The target is a YqcC-like domain-containing protein, and the sequence used may represent just one domain of it.

Target sequence: MSEKARHLDQVTDGLLQIEIELRQLGVWQTESLPPEAFQSTQPFCLDTMDFTQWLQFVFLEKMKALVEAGHALPEASGIAPMAEEHFRGREQSGRELISALEEMDRLLSSGGR

The starting design, a minibinder of 74 residues: MSRIERIVYEFLEILEEAAGKGNEEARRVVEEIKRKIEEFRRKGISSPEAYYELLLEMAKVIERLMFGKELANQ

Predicted complex (target, then binder):
């Protein structure tokens, strides 16, 4: 039971939790995005997709690929503050999703301990 | 302090950690953002819009720290 194996399990569980929260919010899409959406030069694809689409189609996909390939995981993450800004002024609070993203930011930022 | 300004400081902490580990891009953006914050304070600038511009600049670097520069479009 290595600390790296435990870290990988925690990250994997966190990815699942983020998907669950996206589904609970009703924003998980079955439709893919057009290829142009993935060609943004702005952070978080702000000019071509919504933040929750970025989570679903970019963040989760890249993280799952890193986990499956056994590649090094990111050691820095700042996703939760962007989620807080996304939900500012919206009817849905997004608190559960934000909490899951805060945990992910914590896990990734501490991953090289 | 506005919510956007708070997020800017949260991003600074992330970037300062990366700079301390030797990341040159993070070091440069931290210096630039701190200089701009100092200027904002001297001029009495406190609008969320001004700080949002800083946040976007920092977000580009944070995303590159997370996934590398392969996200750049061609």
């Amino acid at each position: 039971m290595s600390e790296k194996a435990r870290h990988l399990d925690q990250v994997t569980d966190g990815l699942l939790q983020i998907e669950i929260e996206l589904r609970q919010l009703g924003v998980w899409q079955t439709e893919s995005l057009p290829p142009e959406a993935f060609q943004s030069t702005q952070p978080f694809c702000l000019d071509t997709m919504d933040f929750t689409q970025w989570l679903q189609f970019v963040f989760l996909e890249k993280m799952k690929a890193l986990v499956e390939a056994g590649h090094a995981l990111p050691e820095a993450s700042g996703i939760a503050p962007m989620a807080e800004e996304h939900f500012r002024g919206r009817e849905q609070s997004g608190r559960e999703l934000i909490s899951a993203l805060e945990e992910m930011d914590r896990l990734l930022s501490s991953g090289g301990r | 302090m506005s919510r956007i300004e708070r997020i800017v400081y949260e991003f600074l902490e992330i970037l300062e950690e990366a700079a301390g580990k030797g990341n040159e891009e993070a070091r440069r953006v931290v210096e630039e953002i701190k200089r701009k914050i100092e200027e904002f304070r001297r001029k009495g600038i406190s609008s969320p819009e001004a700080y949002y511009e800083l946040l976007l600049e920092m977000a580009k670097v944070i995303e590159r720290l997370m996934f590398g520069k392969e996200l750049a479009n061609q």

The site combines helices and loops. Target residues P43, F44, W54, F59, P81 and M82 supply nonpolar surface, a loop runs from P74 to G78, and E84, E85, R88 and D105 supply charge. The binder meets it with its first and third helices. All mutations are in the binder, and each variant is made from and compared with the best design so far, called the baseline. The structures and binding effects described, however plausible, are computed predictions rather than measurements.

The first variant mutates R to K at position 3, I to F at position 4 and R to V at position 6, in the first helix. The original residues touch target R88, E85 and E84, respectively, the last through a salt bridge. After these mutations, the binder is predicted to show rough parity in affinity with the baseline, which is retained. Binder K3 forms a salt bridge with target E85 and F4 rests against it, but V6 has no steady partner and binder I7 leaves target P81. Gains and losses may cancel.

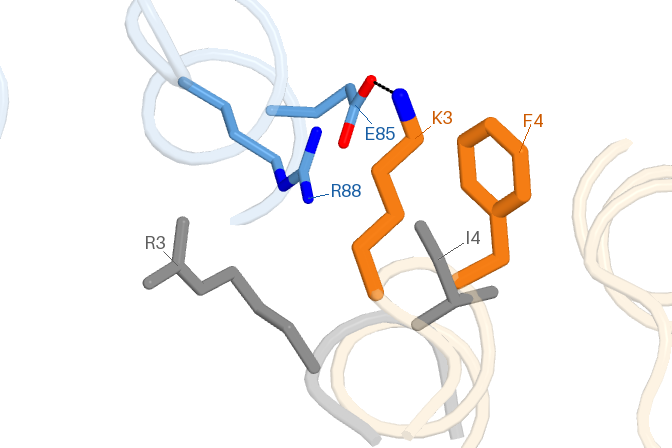
R to K at position 3 and I to F at position 4 near target E85 and R88, with old side chains gray, new ones orange and target residues blue. Throughout, dashed lines are the polar contacts of just the one model drawn; a bond that most other predictions lack is treated as absent in the text.

The next variant carries E to Q at position 10, K to H at position 21 and L to F at loop position 71. Binder E10 lies near the like-charged target E84, while K21 and L71 graze target E75 and K62, respectively. The modelled affinity is about the same, and the baseline stands. Binder Q10 meets target P81, H21 makes no lasting contact, and F71 covers target W54, V58 and K62. Added contact evidently need not mean a predicted gain.

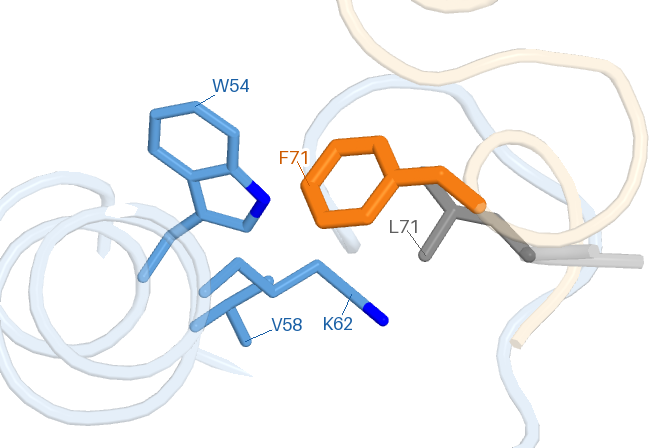
L to F at position 71, with target W54, V58 and K62.

Mutation of L to I at position 55 alters a third-helix residue lying against target M82. It is of interest because it hardly moves predicted binding, and the baseline is kept. Isoleucine, which branches closer to the backbone, has no steady target contact, suggesting that the leucine contact contributes little here.

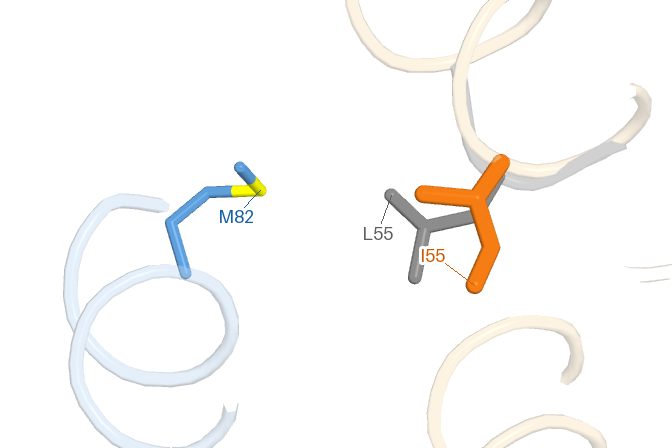
L to I at position 55, with target M82.

Three first-helix mutations follow: I to T at position 7, E to H at position 10 and I to L at position 14. Binder I7 touches target P81, E10 is near target E84, and I14 skims target A76 to G78. Placed in the baseline, the set seems unfavorable to predicted binding. Both T7 and H10 touch target P81 and L14 remains marginal, while binder R3 loses target R88. A smaller, more polar residue at position 7 may cover the proline less well, although its effect is not isolated.

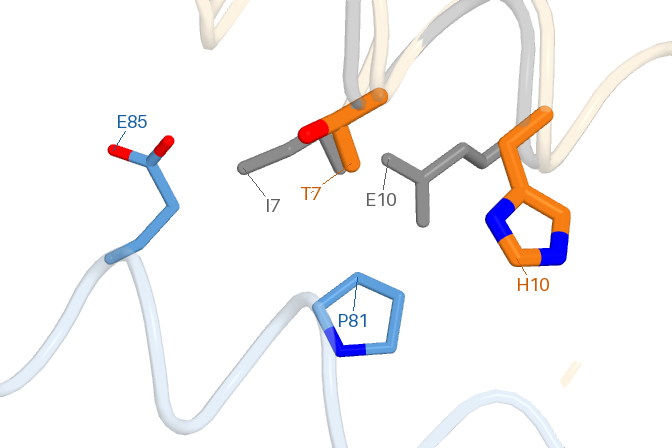
I to T at position 7 and E to H at position 10, with target P81 and E85.

Binder E63, in the third helix, rests on target P43 and hydrogen bonds to target W54 and the backbone of F44. After mutation of E to H at position 63, the binder is expected to lose affinity relative to the baseline. No bound arrangement can be modelled reliably. Histidine probably cannot reproduce the way a carboxylate accepts hydrogen bonds from both partners.

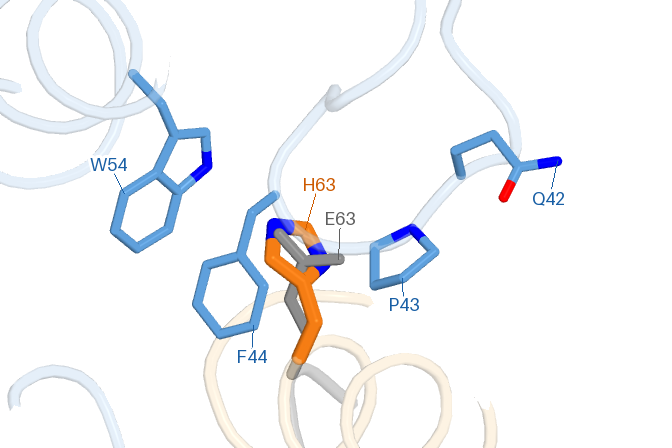
E to H at position 63, with target Q42, P43, F44 and W54.

Another variant combines I to L at position 7, L to E at position 65 and N to Q at position 73. Binder I7 and L65 contact target P81 and A76, respectively, whereas loop residue N73 has no regular partner. With these mutations, the predicted affinity is lower. The binder's placement is uncertain, so contacts cannot explain the loss, though putting a charge against target A76 is one possible cost.

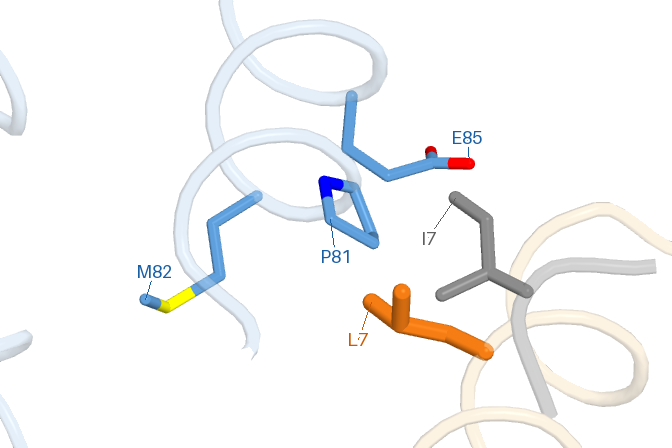
I to L at position 7, with target P81, M82 and E85.

Mutation of F to M at position 11 replaces a first-helix ring that lies on target G78, P81 and M82. It merits attention because it greatly improves predicted binding, and this variant becomes the baseline. Methionine keeps the same partners. Elsewhere, binder I7 reaches target E84, Y52 reaches target E85, K21 hydrogen bonds to the backbone of target S109, and R3 loses its close like-charge approach to target R88. A slimmer, flexible side chain may let the whole binder settle more snugly.

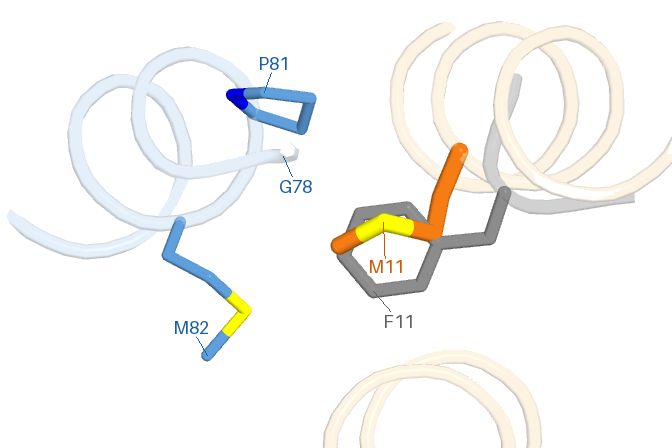
F to M at position 11, with target G78, P81 and M82.

In the third helix, I to M at position 62 changes a residue touching target F44 and S77. The mutation appears favorable to computed binding and is carried forward. Binder M62 lies along target S77 and G78, and binder I14 now engages G78 too. An unbranched chain may follow this loop of small residues better than isoleucine does.

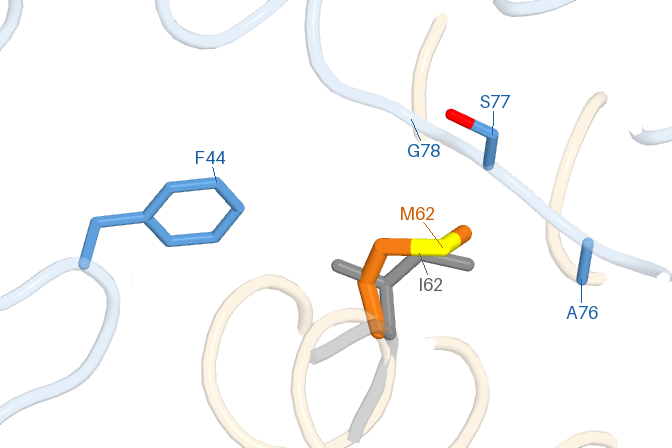
I to M at position 62, with target F44, A76, S77 and G78.

One helical turn away, binder M66 nestles against target F59, S77 and I79. After M to K at position 66, the binder is predicted to show a large loss in affinity, and no dependable complex emerges. Lysine is similarly long and flexible, so the likely problem is burying its charge among largely nonpolar neighbors.

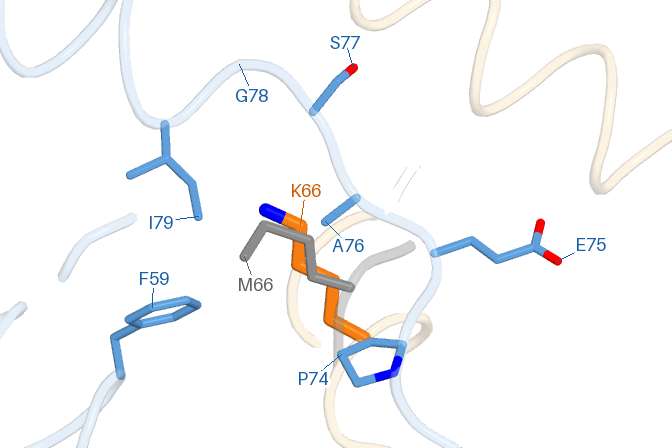
M to K at position 66, with target F59 and P74 through I79.

The next variant makes E to K at position 10, I to K at position 14 and P to D at position 48. In the baseline, E10 is close to target E84, I14 touches target G78 and P81, and third-helix P48 has no stable contact. After these mutations, the predicted affinity is higher, and all three enter the baseline. Salt bridges join binder K10 to target E84, K14 to target D105 and D48 to target R88. Binder K14 also preserves the isoleucine's contacts, and I4 gains target R88. Better charge matching is the probable reason, though no single mutation can be credited.

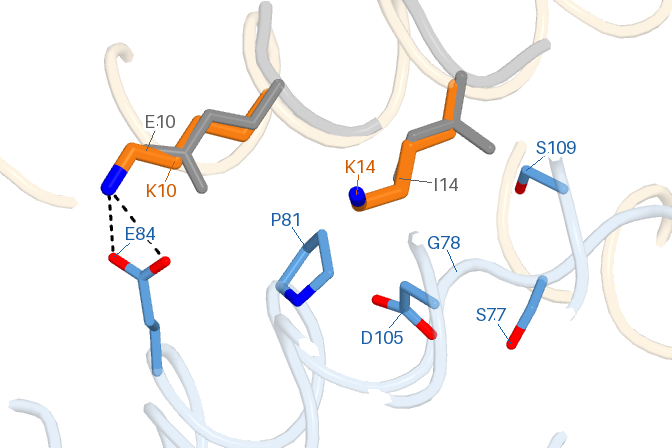
I to K at position 14 and E to K at position 10, with target G78, P81, E84 and D105.

A third-helix variant introduces L to R at position 55, L to M at position 56 and L to A at position 65. Binder L55 touches target M82 and E85, L56 brushes target P43 and L46, and L65 sits on target A76. The combination is notable because it severely impairs predicted binding. Although M56 engages its neighbors more fully, R55 loses target M82, A65 scarcely reaches target A76, and binder M11 leaves target G78. New hydrogen bonds elsewhere apparently fail to offset lost nonpolar packing.

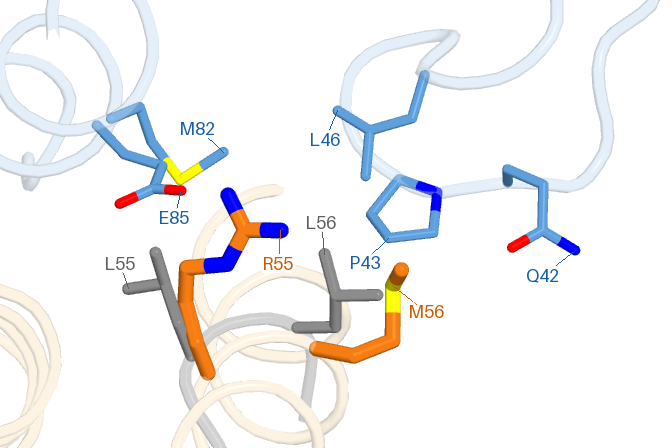
L to R at position 55 and L to M at position 56, with target P43, L46, M82 and E85.

Binder A59 sits in the third helix against target P43, F44 and M82. Placed in the baseline, A to E at position 59 seems strongly unfavorable to modelled binding. Glutamate keeps target F44 and M82 but loses P43, and binder L55 parts from target M82. This nonpolar spot probably has little room for a larger side chain and nothing to compensate its charge.

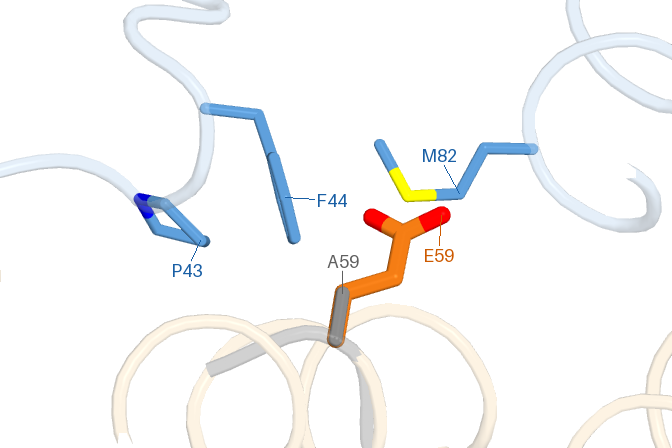
A to E at position 59, with target P43, F44 and M82.

Binder K10 lies against target E84 and forms a salt bridge with it. After K to R at position 10, affinity is expected to be roughly on a par with the baseline, so lysine stays. Arginine makes the same contacts, suggesting that either positive group serves.

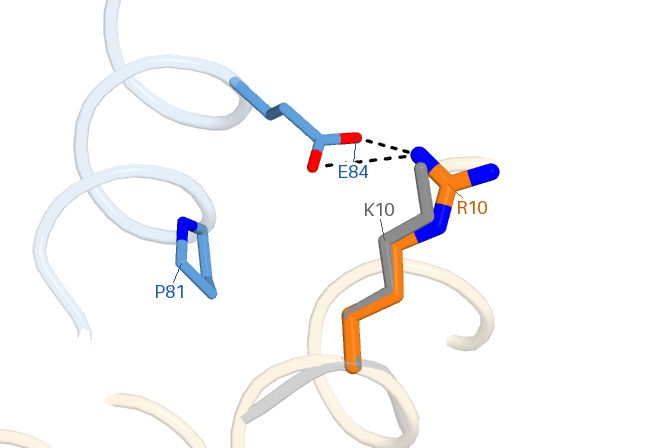
K to R at position 10, with target P81 and E84.

Mutation of D to W at position 48 removes the aspartate paired with target R88. The computed affinity is about the same, and aspartate is kept. Tryptophan lies across target E85 and R88 and hydrogen bonds to E85, while binder I4 and K14 lose some packing. One set of interactions seems to substitute for another.

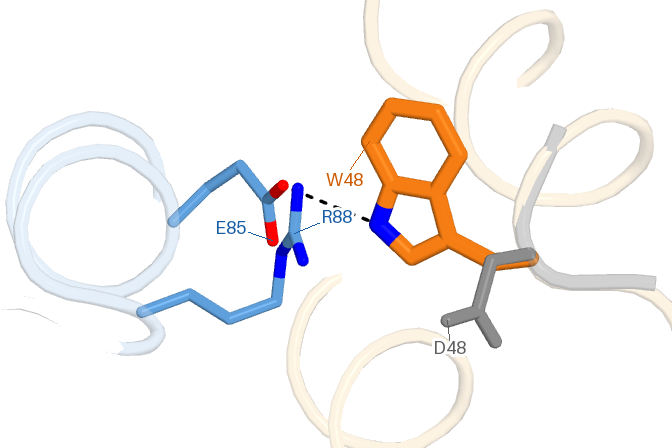
D to W at position 48, with target E85 and R88.

Mutation of K to R at position 14 replaces a lysine that touches target G78 and P81 and forms a salt bridge with target D105. It is informative because it leaves predicted binding essentially unchanged, and the baseline holds. Arginine touches target G78 and D105 without the salt bridge, so that particular bond may be dispensable.

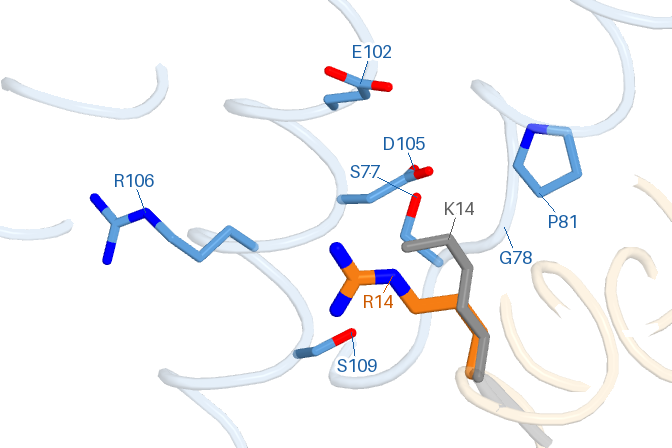
K to R at position 14, with target G78, P81 and D105.

Another variant joins I to G at position 7, A to R at position 59 and L to F at position 71. Binder I7 contacts target P81, E84 and E85, A59 faces target P43, F44 and M82, and L71 just reaches target K62. Together the mutations appear highly unfavorable to predicted binding. Binder R59 keeps its neighbors and adds a salt bridge to target E85, and F71 leans on target K62, but G7 loses contact and M11 leaves target P81 and M82. Arginine may wedge the surfaces apart, and glycine may also destabilize the first helix.

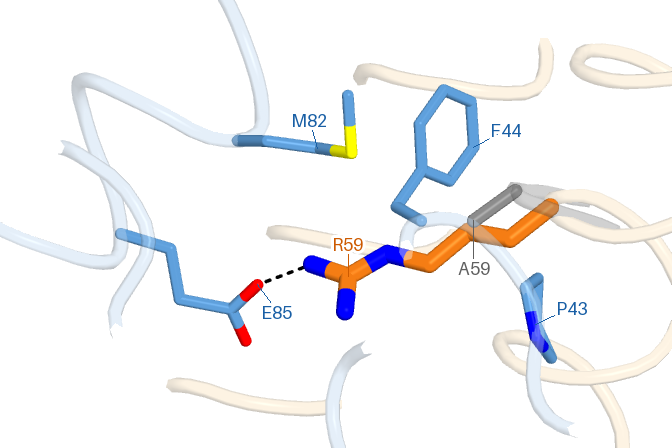
A to R at position 59, with target P43, F44, M82 and E85.

Along the third helix, a variant makes A to N at position 59, E to D at position 63 and F to Y at position 67. Binder A59 and E63 both touch target P43 and F44, E63 with its hydrogen bonds intact, and F67 contacts target W54, F59, K62, M63 and P74. After these mutations, the binder is predicted to suffer a large loss in affinity. It cannot be placed with confidence, leaving the cause open. Crowding at 59, shortened reach at 63 and a buried hydroxyl at 67 could each contribute.

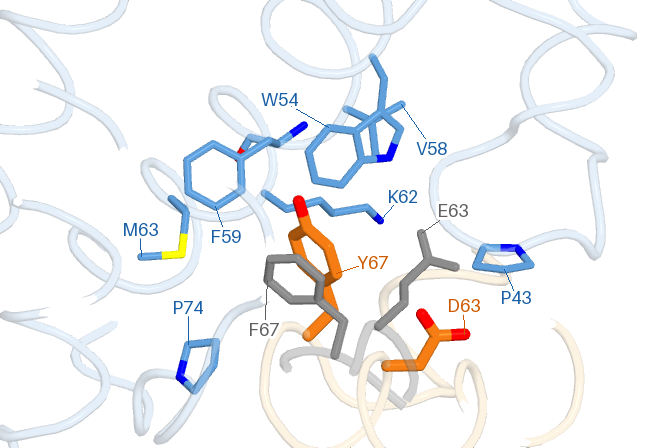
F to Y at position 67 and E to D at position 63, with target P43, W54, F59, K62, M63 and P74.

Binder M11 rests on target G78, P81 and M82. After M to W at position 11, the modelled affinity is far lower. Tryptophan retains these partners, adds target F44 and hydrogen bonds to the backbone of target G78, but binder I7 and K10 lose packing against target E84, and K14 against target G78. As with phenylalanine here, a bulky ring may keep the first helix from seating well.

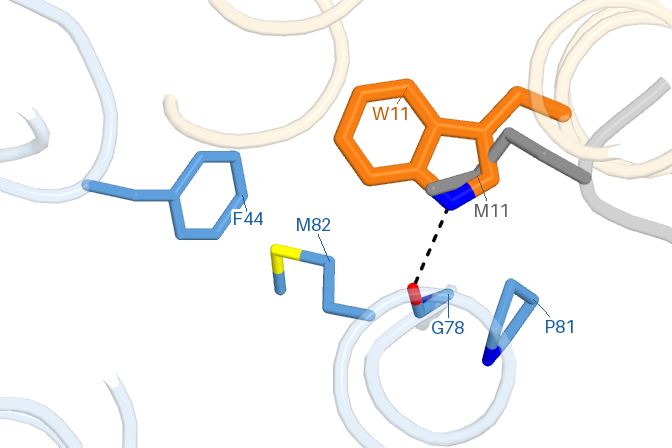
M to W at position 11, with target F44, G78, P81 and M82.

A further variant has Y to V at position 52, L to M at position 71 and Q to N at position 74. Binder Y52 touches target E85, L71 grazes target K62, and Q74 has no steady partner. The set is worth noting because it barely shifts predicted binding, and it is not adopted. Binder V52 only brushes target E85 and R88, M71 and N74 hold no contact, and L56 gains target L46. These three positions appear peripheral.

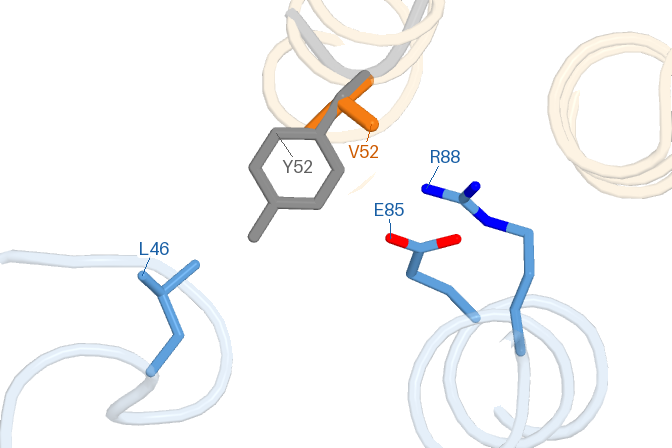
Y to V at position 52, with target L46, E85 and R88.

The best design overall carries E to K at position 10, F to M at position 11, I to K at position 14, P to D at position 48 and I to M at position 62. Its interface is modelled with confidence, and it is predicted to bind far better than the starting design.

Final sequence: MSRIERIVYKMLEKLEEAAGKGNEEARRVVEEIKRKIEEFRRKGISSDEAYYELLLEMAKVMERLMFGKELANQ

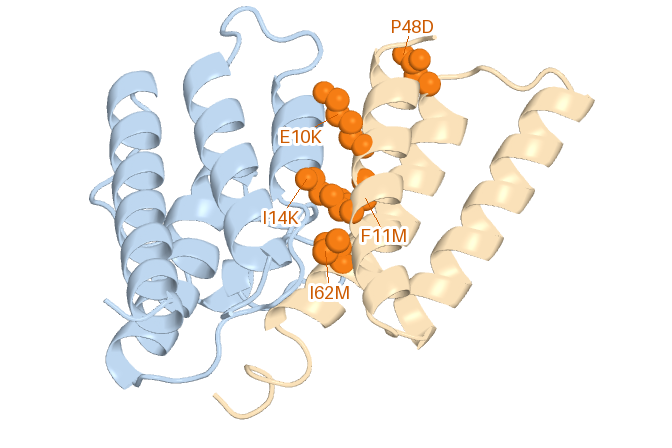
The final complex, with the target pale blue, the binder pale orange and side chains that differ from the start as orange spheres.

The predictions favor a closely fitted nonpolar center with complementary charges around it. Flexible methionines suit binder position 11, over target G78, P81 and M82, and position 62, along the neighboring loop. The third helix does best with a small alanine at 59, a glutamate at 63 that hydrogen bonds to target W54 and the F44 backbone, and a nonpolar methionine at 66. Binder I7, L65 and F67 also seem worth keeping, although they are mutated only in combination. At the rim, the predictions favor, as a group, lysine or arginine at 10 and 14 facing target E84 and D105, and aspartate or tryptophan at 48 facing target R88. They disfavor aromatic bulk at 11, larger charged residues at 59, histidine at 63 and lysine at 66, and extra contacts do not appear to rescue a side chain that displaces its neighbors from the target.